# Fitting a minibinder to glycine cleavage system H protein

How can a small protein grip a surface where acidic side chains lie among hydrophobic ones? Both kinds of group need partners that compensate for the water they lose. That is the problem posed by this site on bacterial glycine cleavage system H protein, approached here with a 68-residue minibinder.

Target sequence: MTNGALKISQDHVWVQTNGEGAQVGISDFAAEALGTIIYVELPEVGDEVTRGDSFAAVESGKASVELPAPISGHVLKVNEKLEDSPDLINQDTYGKGWIVVLEMKDATELDELMSKPDYDLFVAGAAEG

Starting binder: DELSEEEAIKIEAYLRILERMYERKKRKGGKVKFSPKILKEFKEVFEKYKDYIPDYEKRLEMYREVMQ

A model of the two together, with the target as the first chain:
């Protein structure tokens, strides 16, 4: 049972709120486009995160991507399992592939993100371009 | 020359990742420790592809810093 709806930014970064805070990761579209993730640069617990600024980075054989924060807050947790198993992002994108948990500074920022259905339409239009 | 396109992409990816890890370690005053798994992957890349790594000695020095 999820506590909040999955929201996704135009930068392919998802957010799902629950009892622990706002869980954040990259979308399945982004993970597939990158291919197997080799390395994740995680932030530190306590780091301040401002919407639009990089909060983490992912590296694959194909690309290096700085991840723009979808919301503002501070880091409550990082997924330390990604140090040994960065490809969890590919394997279980919306589950075990989470990257950080944030304490949201301003929950109204969620209103600017897409629902999953709207996001799927967004990437379907981009894939045709 | 027997380096495949896939191997060239791999070498470039690992060198790019090494630079990021090195910069992170410098930024944190040496306090970052990296997973033994990725450090082993770097060791294998340096050993297997020595002749294809530009500025090999400099990059090996970066790896040694990352490994500490």
């Amino acid at each position: 049972m999820t506590n909040g709806a999955l929201k996704i930014s135009q930068d392919h970064v998802w957010v799902q709120t629950n009892g622990e805070g706002a869980q954040v990761g990259i979308s399945d579209f982004a993970a597939e486009a990158l291919g197997t993730i080799i390395y994740v640069e995680l932030p530190e617990v306590g780091d301040e995160v401002t919407r639009g600024d990089s909060f983490a980075a992912v590296e694959s054989g194909k690309a290096s991507v700085e991840l723009p924060a979808p919301i503002s807050g501070h880091v409550l947790k990082v997924n330390e399992k990604l140090e040994d198993s960065p490809d969890l992002i590919n394997q279980d994108t919306y589950g075990k592939g989470w990257i950080v948990v944030l304490e949201m500074k301003d929950a109204t920022e969620l209103d600017e993100l897409m629902s999953k259905p709207d996001y799927d339409l967004f990437v379907a239009g981009a894939a045709e371009g | 020359d027997e380096l495949s396109e896939e191997e060239a992409i791999k070498i470039e990816a690992y060198l790019r990742i090494l630079e990021r890890m090195y910069e992170r370690k410098k930024r944190k005053g040496g306090k970052v420790k990296f997973s033994p798994k990725i450090l082993k992957e770097f060791k294998e890349v340096f050993e297997k592809y020595k002749d294809y790594i530009p500025d090999y000695e400099k990059r090996l020095e970066m790896y040694r810093e990352v490994m500490q």

All structures and binding effects here are computed rather than measured, and may be mistaken. Every swap is in the binder. Each mutant is compared with the template, the best design so far, and replaces it only if predicted to be better.

## Mutant 1

Q: Evaluate M21→L/P54→E: better binder, worse binder, or equivalent?

A: Worse, by prediction. On the first helix, leucine rests against target Y39 as methionine does, and loop position 54 has no stable contact either way. Binder R20 loses packing against target Y39 and E41, but contacts form elsewhere, leaving the cause unclear.

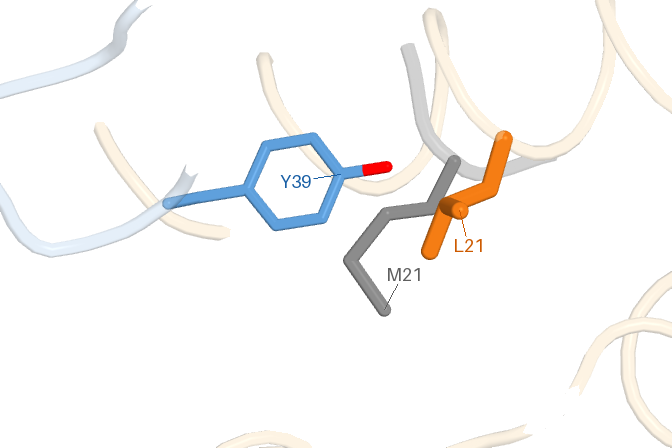
M21→L beside target Y39, with the old side chain gray, the new one orange and target residues blue. Only one of the repeated predictions is pictured each time, with dashes for its possible hydrogen bonds; some don't hold up in repeat predictions, and the text doesn't count them.

## Mutant 2

Q: Should I expect R24→K/F34→L to leave binding intact, or change it?

A: Expect a change for the worse. Lysine, on the first helix, still meets target E41 and the L42 backbone but lacks arginine's salt bridge to target E44. In the binder's loop, leucine gives up phenylalanine's contact with target Y39. Either loss could matter.

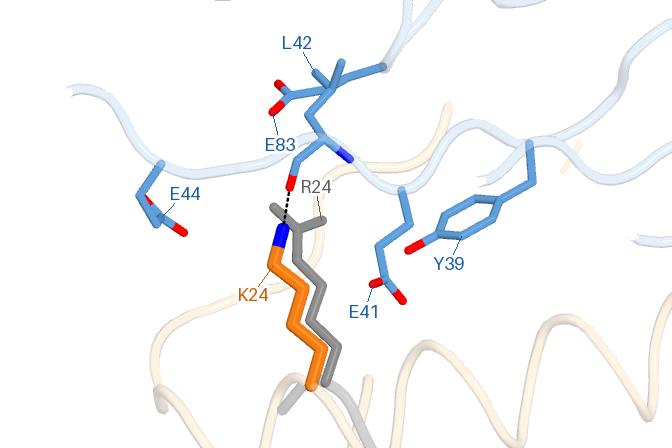
R24→K with target E41, L42 and E44.

## Mutant 3

Q: Would the binder bind better or worse after R20→A/M21→P?

A: Far worse, the prediction says. Binder R20 pairs with target E41, E59 and E66 while lying against Y39 and A57; alanine keeps none of this. Proline still touches target Y39 but probably distorts the first helix, and the binder shifts position.

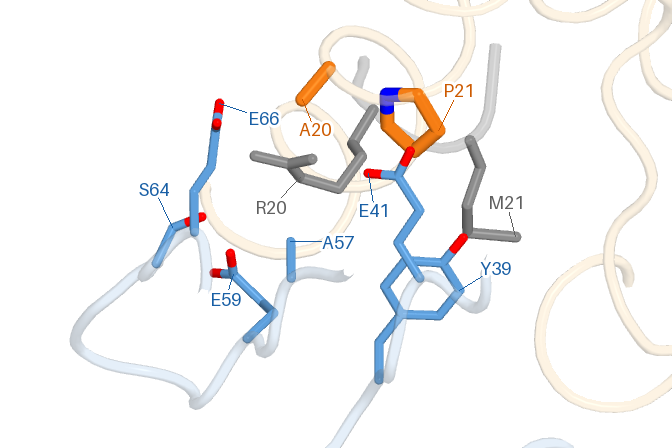
R20→A/M21→P with target Y39, E41, E59 and E66.

## Mutant 4

Q: Suppose M21→E/R24→T were present. Would this become a poorer binder?

A: Yes, it is predicted to be much poorer. Glutamate hydrogen-bonds to target Y39 but brings negative charge close to target E41. Threonine hydrogen-bonds to that same E41, yet loses arginine's links to target L42 and E44. Repulsion and lost reach plausibly outweigh the new bonds.

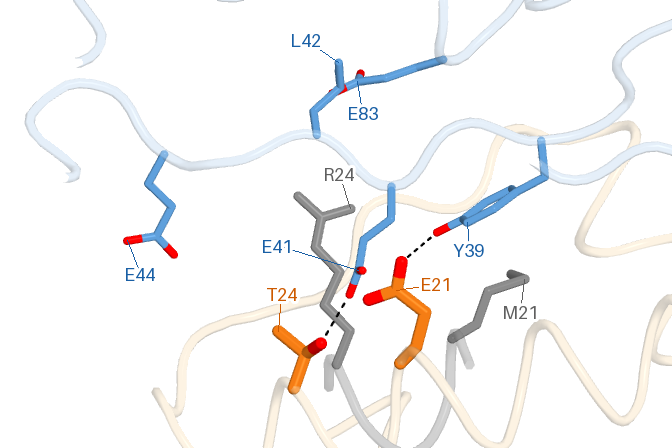
M21→E/R24→T with target Y39, E41, L42 and E44.

## Mutant 5

Q: Is R24→D/K37→E a gain or a loss for binding?

A: Seemingly a large loss, with no reliable complex predicted. In the template, binder R24 pairs with target E44, and K37 on the second helix hydrogen-bonds to the backbone of target D84. Reversing both charges probably sets acid against acid.

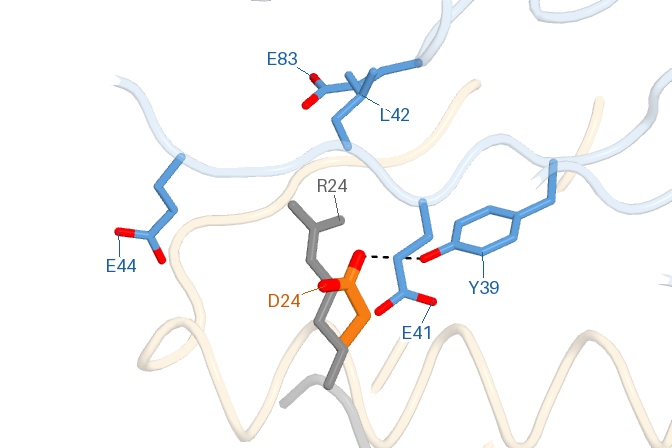
R24→D with target E41, L42 and E44.

## Mutant 6

Q: Does M21→I/K28→L make the binder stick better?

A: No, predicted binding stays roughly where it was, so the template stands. Isoleucine keeps methionine's contact with target Y39. Leucine, on the first helix, lies against target E44 without lysine's salt bridge, suggesting that this ion pair is dispensable.

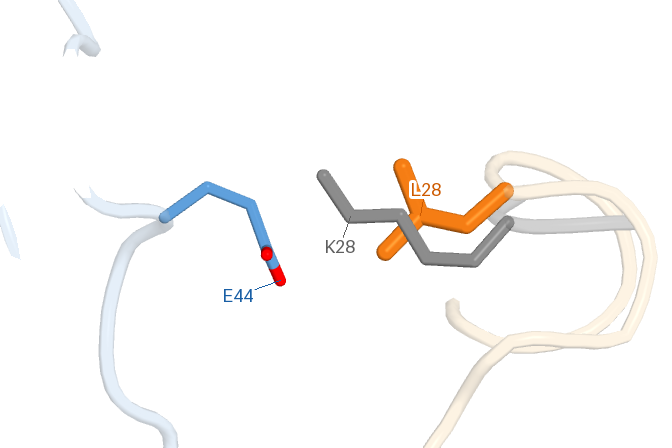
K28→L beside target E44.

## Mutant 7

Q: Evaluate A13→Q/Y14→L: better, worse, or equivalent?

A: Much worse in the prediction, which cannot place the binder with confidence. On the template's first helix, A13 sits against target G61 and Y14 against target I38. Glutamine may crowd the glycine's loop, or leucine may cover the isoleucine less well.

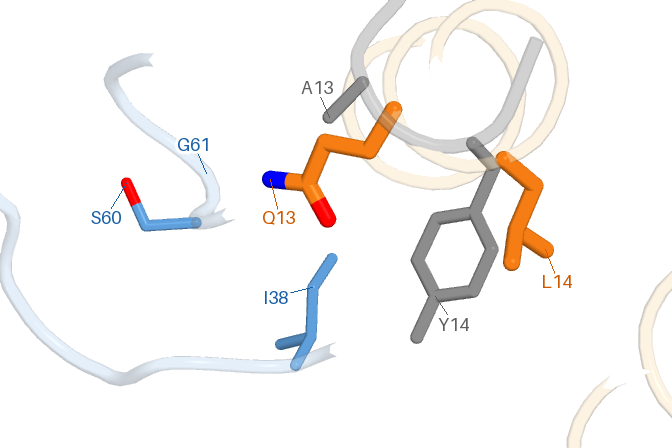
A13→Q/Y14→L with target I38, S60 and G61.

## Mutant 8

Q: Should I expect A13→H/R24→S to leave binding intact, or change it?

A: Expect it to become far worse; no convincing binding arrangement emerges. Histidine puts a ring where alanine fits against target G61, while serine lacks the length and charge with which arginine engages target E44. Crowding and lost attraction may both contribute.

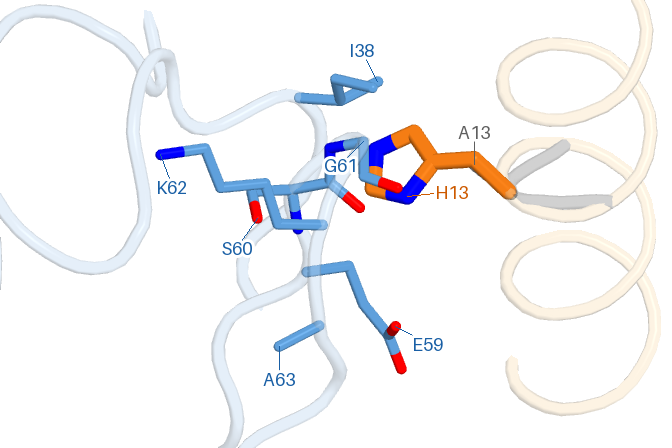
A13→H, overlaid on the template's pose, with target E59, S60, G61 and K62.

## Mutant 9

Q: Would the binder bind better or worse after R16→A/E41→N?

A: Far worse, apparently, with no dependable modelled complex. Binder R16, on the first helix, pairs with target E59 and hydrogen-bonds to the backbone of target S60 and A63. Alanine's side chain can do neither. The binder's own E41, on the second helix, only grazes target I38, making the arginine the likelier cause.

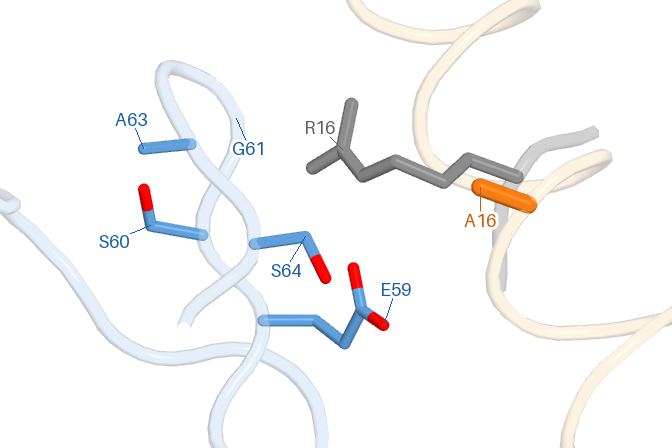
R16→A with target E59, S60 and A63.

## Mutant 10

Q: Suppose R16→Q/F34→V were present. Would this become a poorer binder?

A: Yes, a poorer one is predicted. Neutral glutamine merely brushes target E59 and S64, losing arginine's salt bridge and backbone bonds, so polarity alone seems insufficient. Valine also drops phenylalanine's contact with target Y39, which may add to the cost.

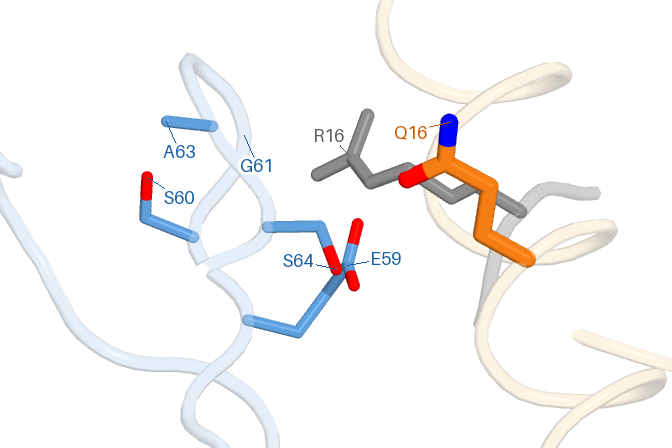
R16→Q with target E59, A63 and S64.

## Mutant 11

Q: Is R16→T/P36→H a gain or a loss for binding?

A: A large predicted loss, with the binder's placement uncertain. Short, uncharged threonine is unlikely to span target E59 and the neighboring loop as arginine does. Binder P36 hardly contacts target D84, though replacing it could alter the start of the second helix.

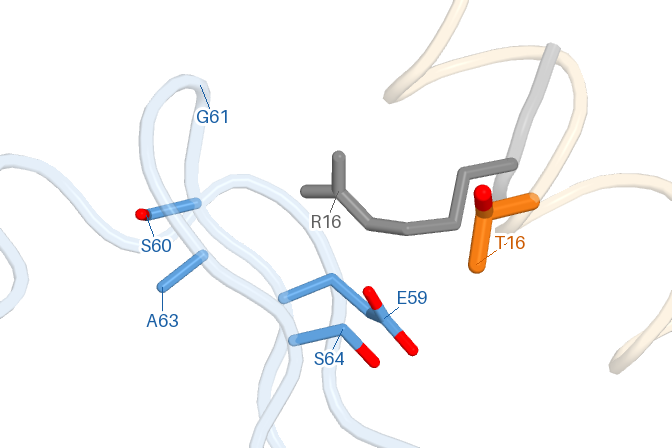
R16→T with target E59, S60 and A63.

## Mutant 12

Q: Does R20→K/R24→F make the binder stick better?

A: No, predicted binding is far worse, and no credible complex is found. Lysine retains the charge at 20 but lacks arginine's broad guanidinium group for bridging target E41, E59 and E66. Phenylalanine cannot pair with target E44. Their separate effects are unknown.

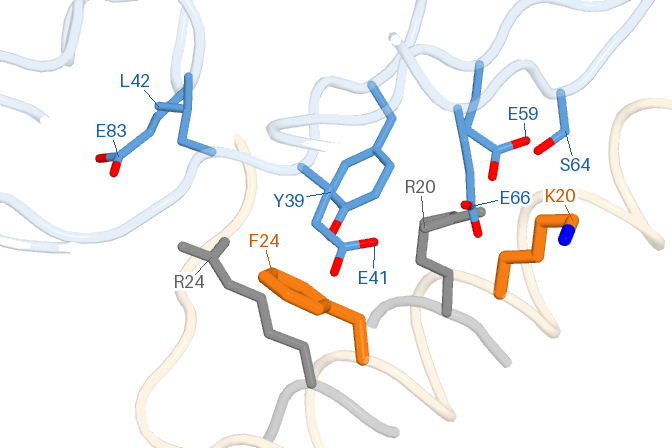
R20→K/R24→F with target Y39, E41, E59 and E66.

## Mutant 13

Q: Evaluate Y14→M/S35→H: better, worse, or equivalent?

A: Much worse, as modelled. Methionine loses tyrosine's hold on target I38. In the binder's loop, histidine still lies against target E83 and D84 but lacks serine's hydrogen bond to D84. Either the aromatic ring or the small hydroxyl may be hard to replace.

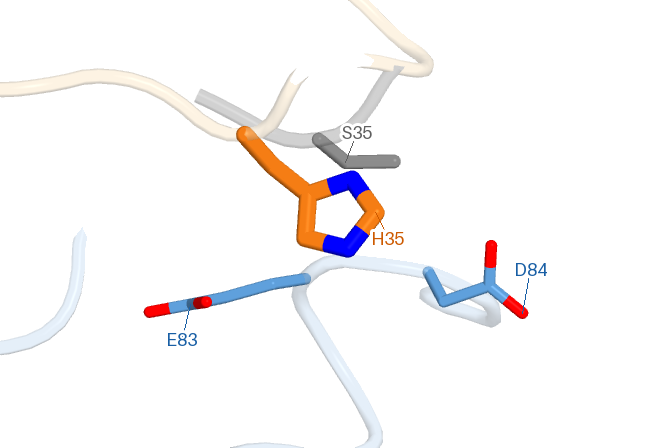
S35→H with target E83 and D84.

## Mutant 14

Q: Should I expect R16→S/R24→K to leave binding intact, or change it?

A: Expect it to worsen. Serine hydrogen-bonds to target E59, but arginine's salt bridge and backbone bonds disappear. Lysine keeps contact with target E41 and L42 while missing E44. The result fits the other losses at binder position 16, without isolating that swap.

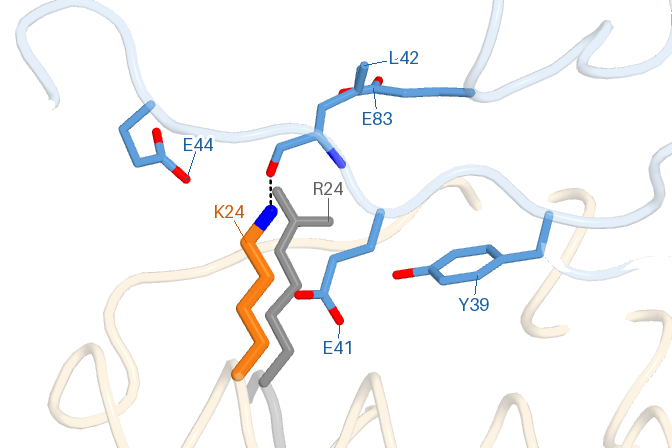
R24→K with target E41, L42 and E44.

## Mutant 15

Q: Would the binder bind better or worse after K28→L/F42→V?

A: Better, by prediction, and this becomes the template. Leucine again lies against target E44 without a salt bridge. Position 42, on the binder's second helix, has no lasting target contact before or after. Binder R20 gains a hydrogen bond to target S64, but so it does in several poorer mutants. The contacts do not explain this gain; a change in the binder's internal packing is one possibility.

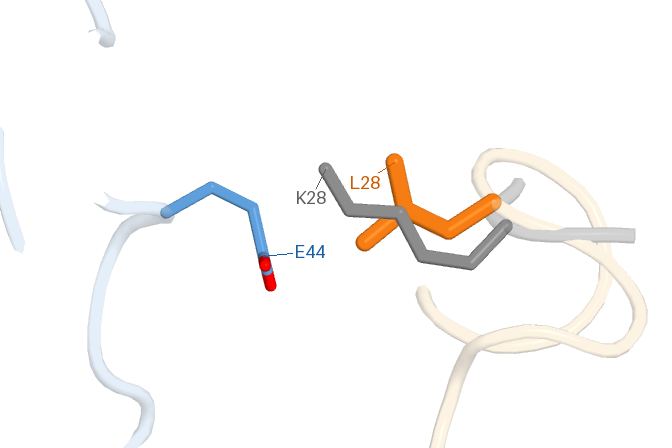
K28→L beside target E44.

## Mutant 16

Q: Suppose R16→K/L28→M were present. Would this become a poorer binder?

A: Yes, far poorer in the prediction, with no trustworthy placement. Lysine is positive but may be unable to engage target E59 and the S60 and A63 backbone together, as arginine does. Methionine for leucine beside target E44 seems milder, although it is not tested alone.

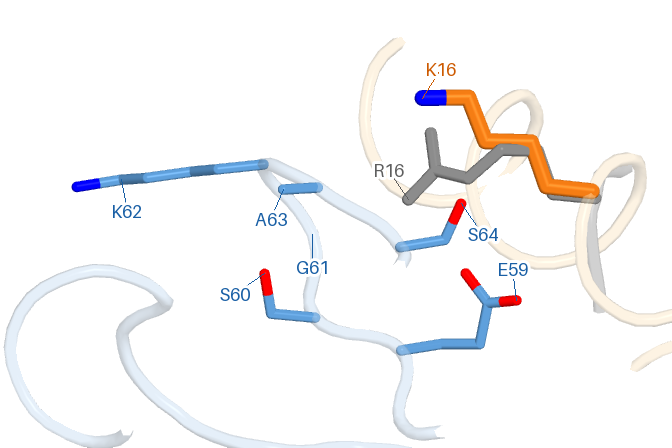
R16→K with target E59, S60 and A63.

## Mutant 17

Q: Is R27→E/K37→N a gain or a loss for binding?

A: Seemingly a large predicted loss. In this template, binder R27 on the first helix only skims target E41, and glutamate makes no stable contact. Asparagine, like lysine, just brushes target D84. Such small contact changes explain little; losing positive charge near an acidic surface may matter at longer range.

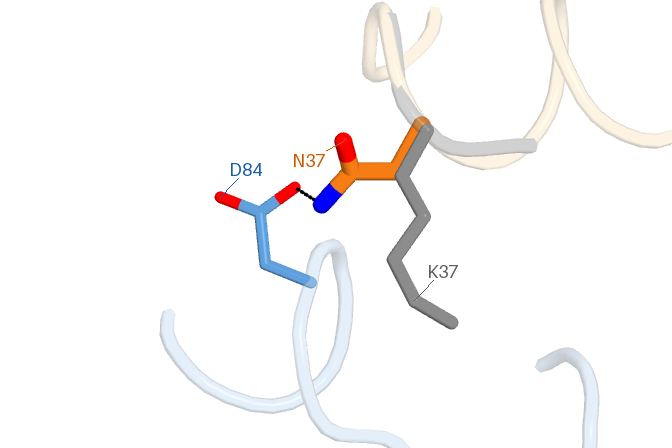
K37→N beside target D84.

## Mutant 18

Q: Does I17→V/R24→K make the binder stick better?

A: Yes, it improves predicted binding, and both swaps are kept. Smaller valine, on the first helix, preserves isoleucine's packing against target I38, Y39 and E59. Lysine retains arginine's contacts with target E41 and L42 and, unlike in mutants 2 and 14, the E44 salt bridge. Subtly better seating is possible, but the contacts single out neither swap.

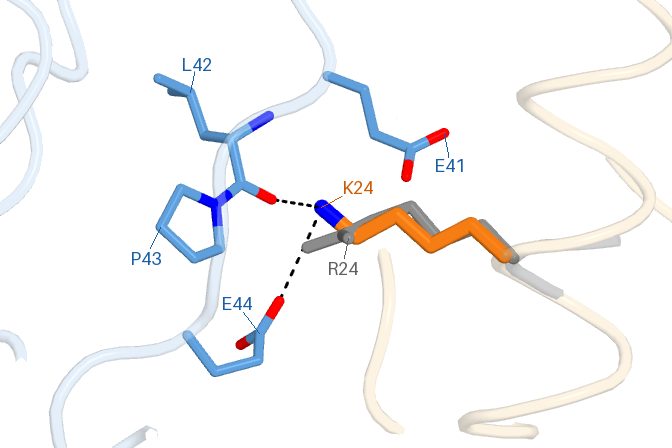
R24→K with target E41, L42 and E44.

## The resulting design

Mutant 18 is the best overall, carrying I17→V/R24→K/K28→L/F42→V. It is predicted to bind far better than the starting design, with a confidently modelled interface.

Final binder: DELSEEEAIKIEAYLRVLERMYEKKKRLGGKVKFSPKILKEVKEVFEKYKDYIPDYEKRLEMYREVMQ

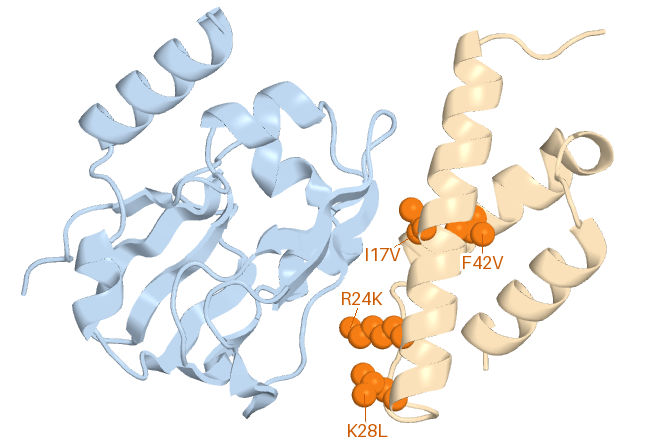
The whole final complex, with the target pale blue, the binder pale orange and side chains that differ from the start as orange spheres.

## What the target wants

The predictions favor a helix presenting long, positive side chains to the target's glutamates. Binder R16 engages target E59 and the adjacent loop backbone, while binder R20 spans target E59, S64 and E66. Every mutant replacing either arginine fares worse, even with lysine, though each carries a second swap. Binder position 24 accepts arginine or lysine reaching target L42 and E44, and binder R27 supplies positive charge near target E41.

Around the target's I38 and Y39, the predictions favor hydrophobic cover from the binder: tyrosine at 14, valine or isoleucine at 17, methionine or isoleucine at 21, and isoleucine at 38. Small residues appear to suit binder position 13, against target G61, and position 35, where serine hydrogen-bonds to target D84. Binder position 28 needs no charge, and leucine serves there.

The predictions argue against acidic residues facing the target's acids, short side chains at binder positions 16, 20 and 24, bulk at 13, and proline within the contacting helix.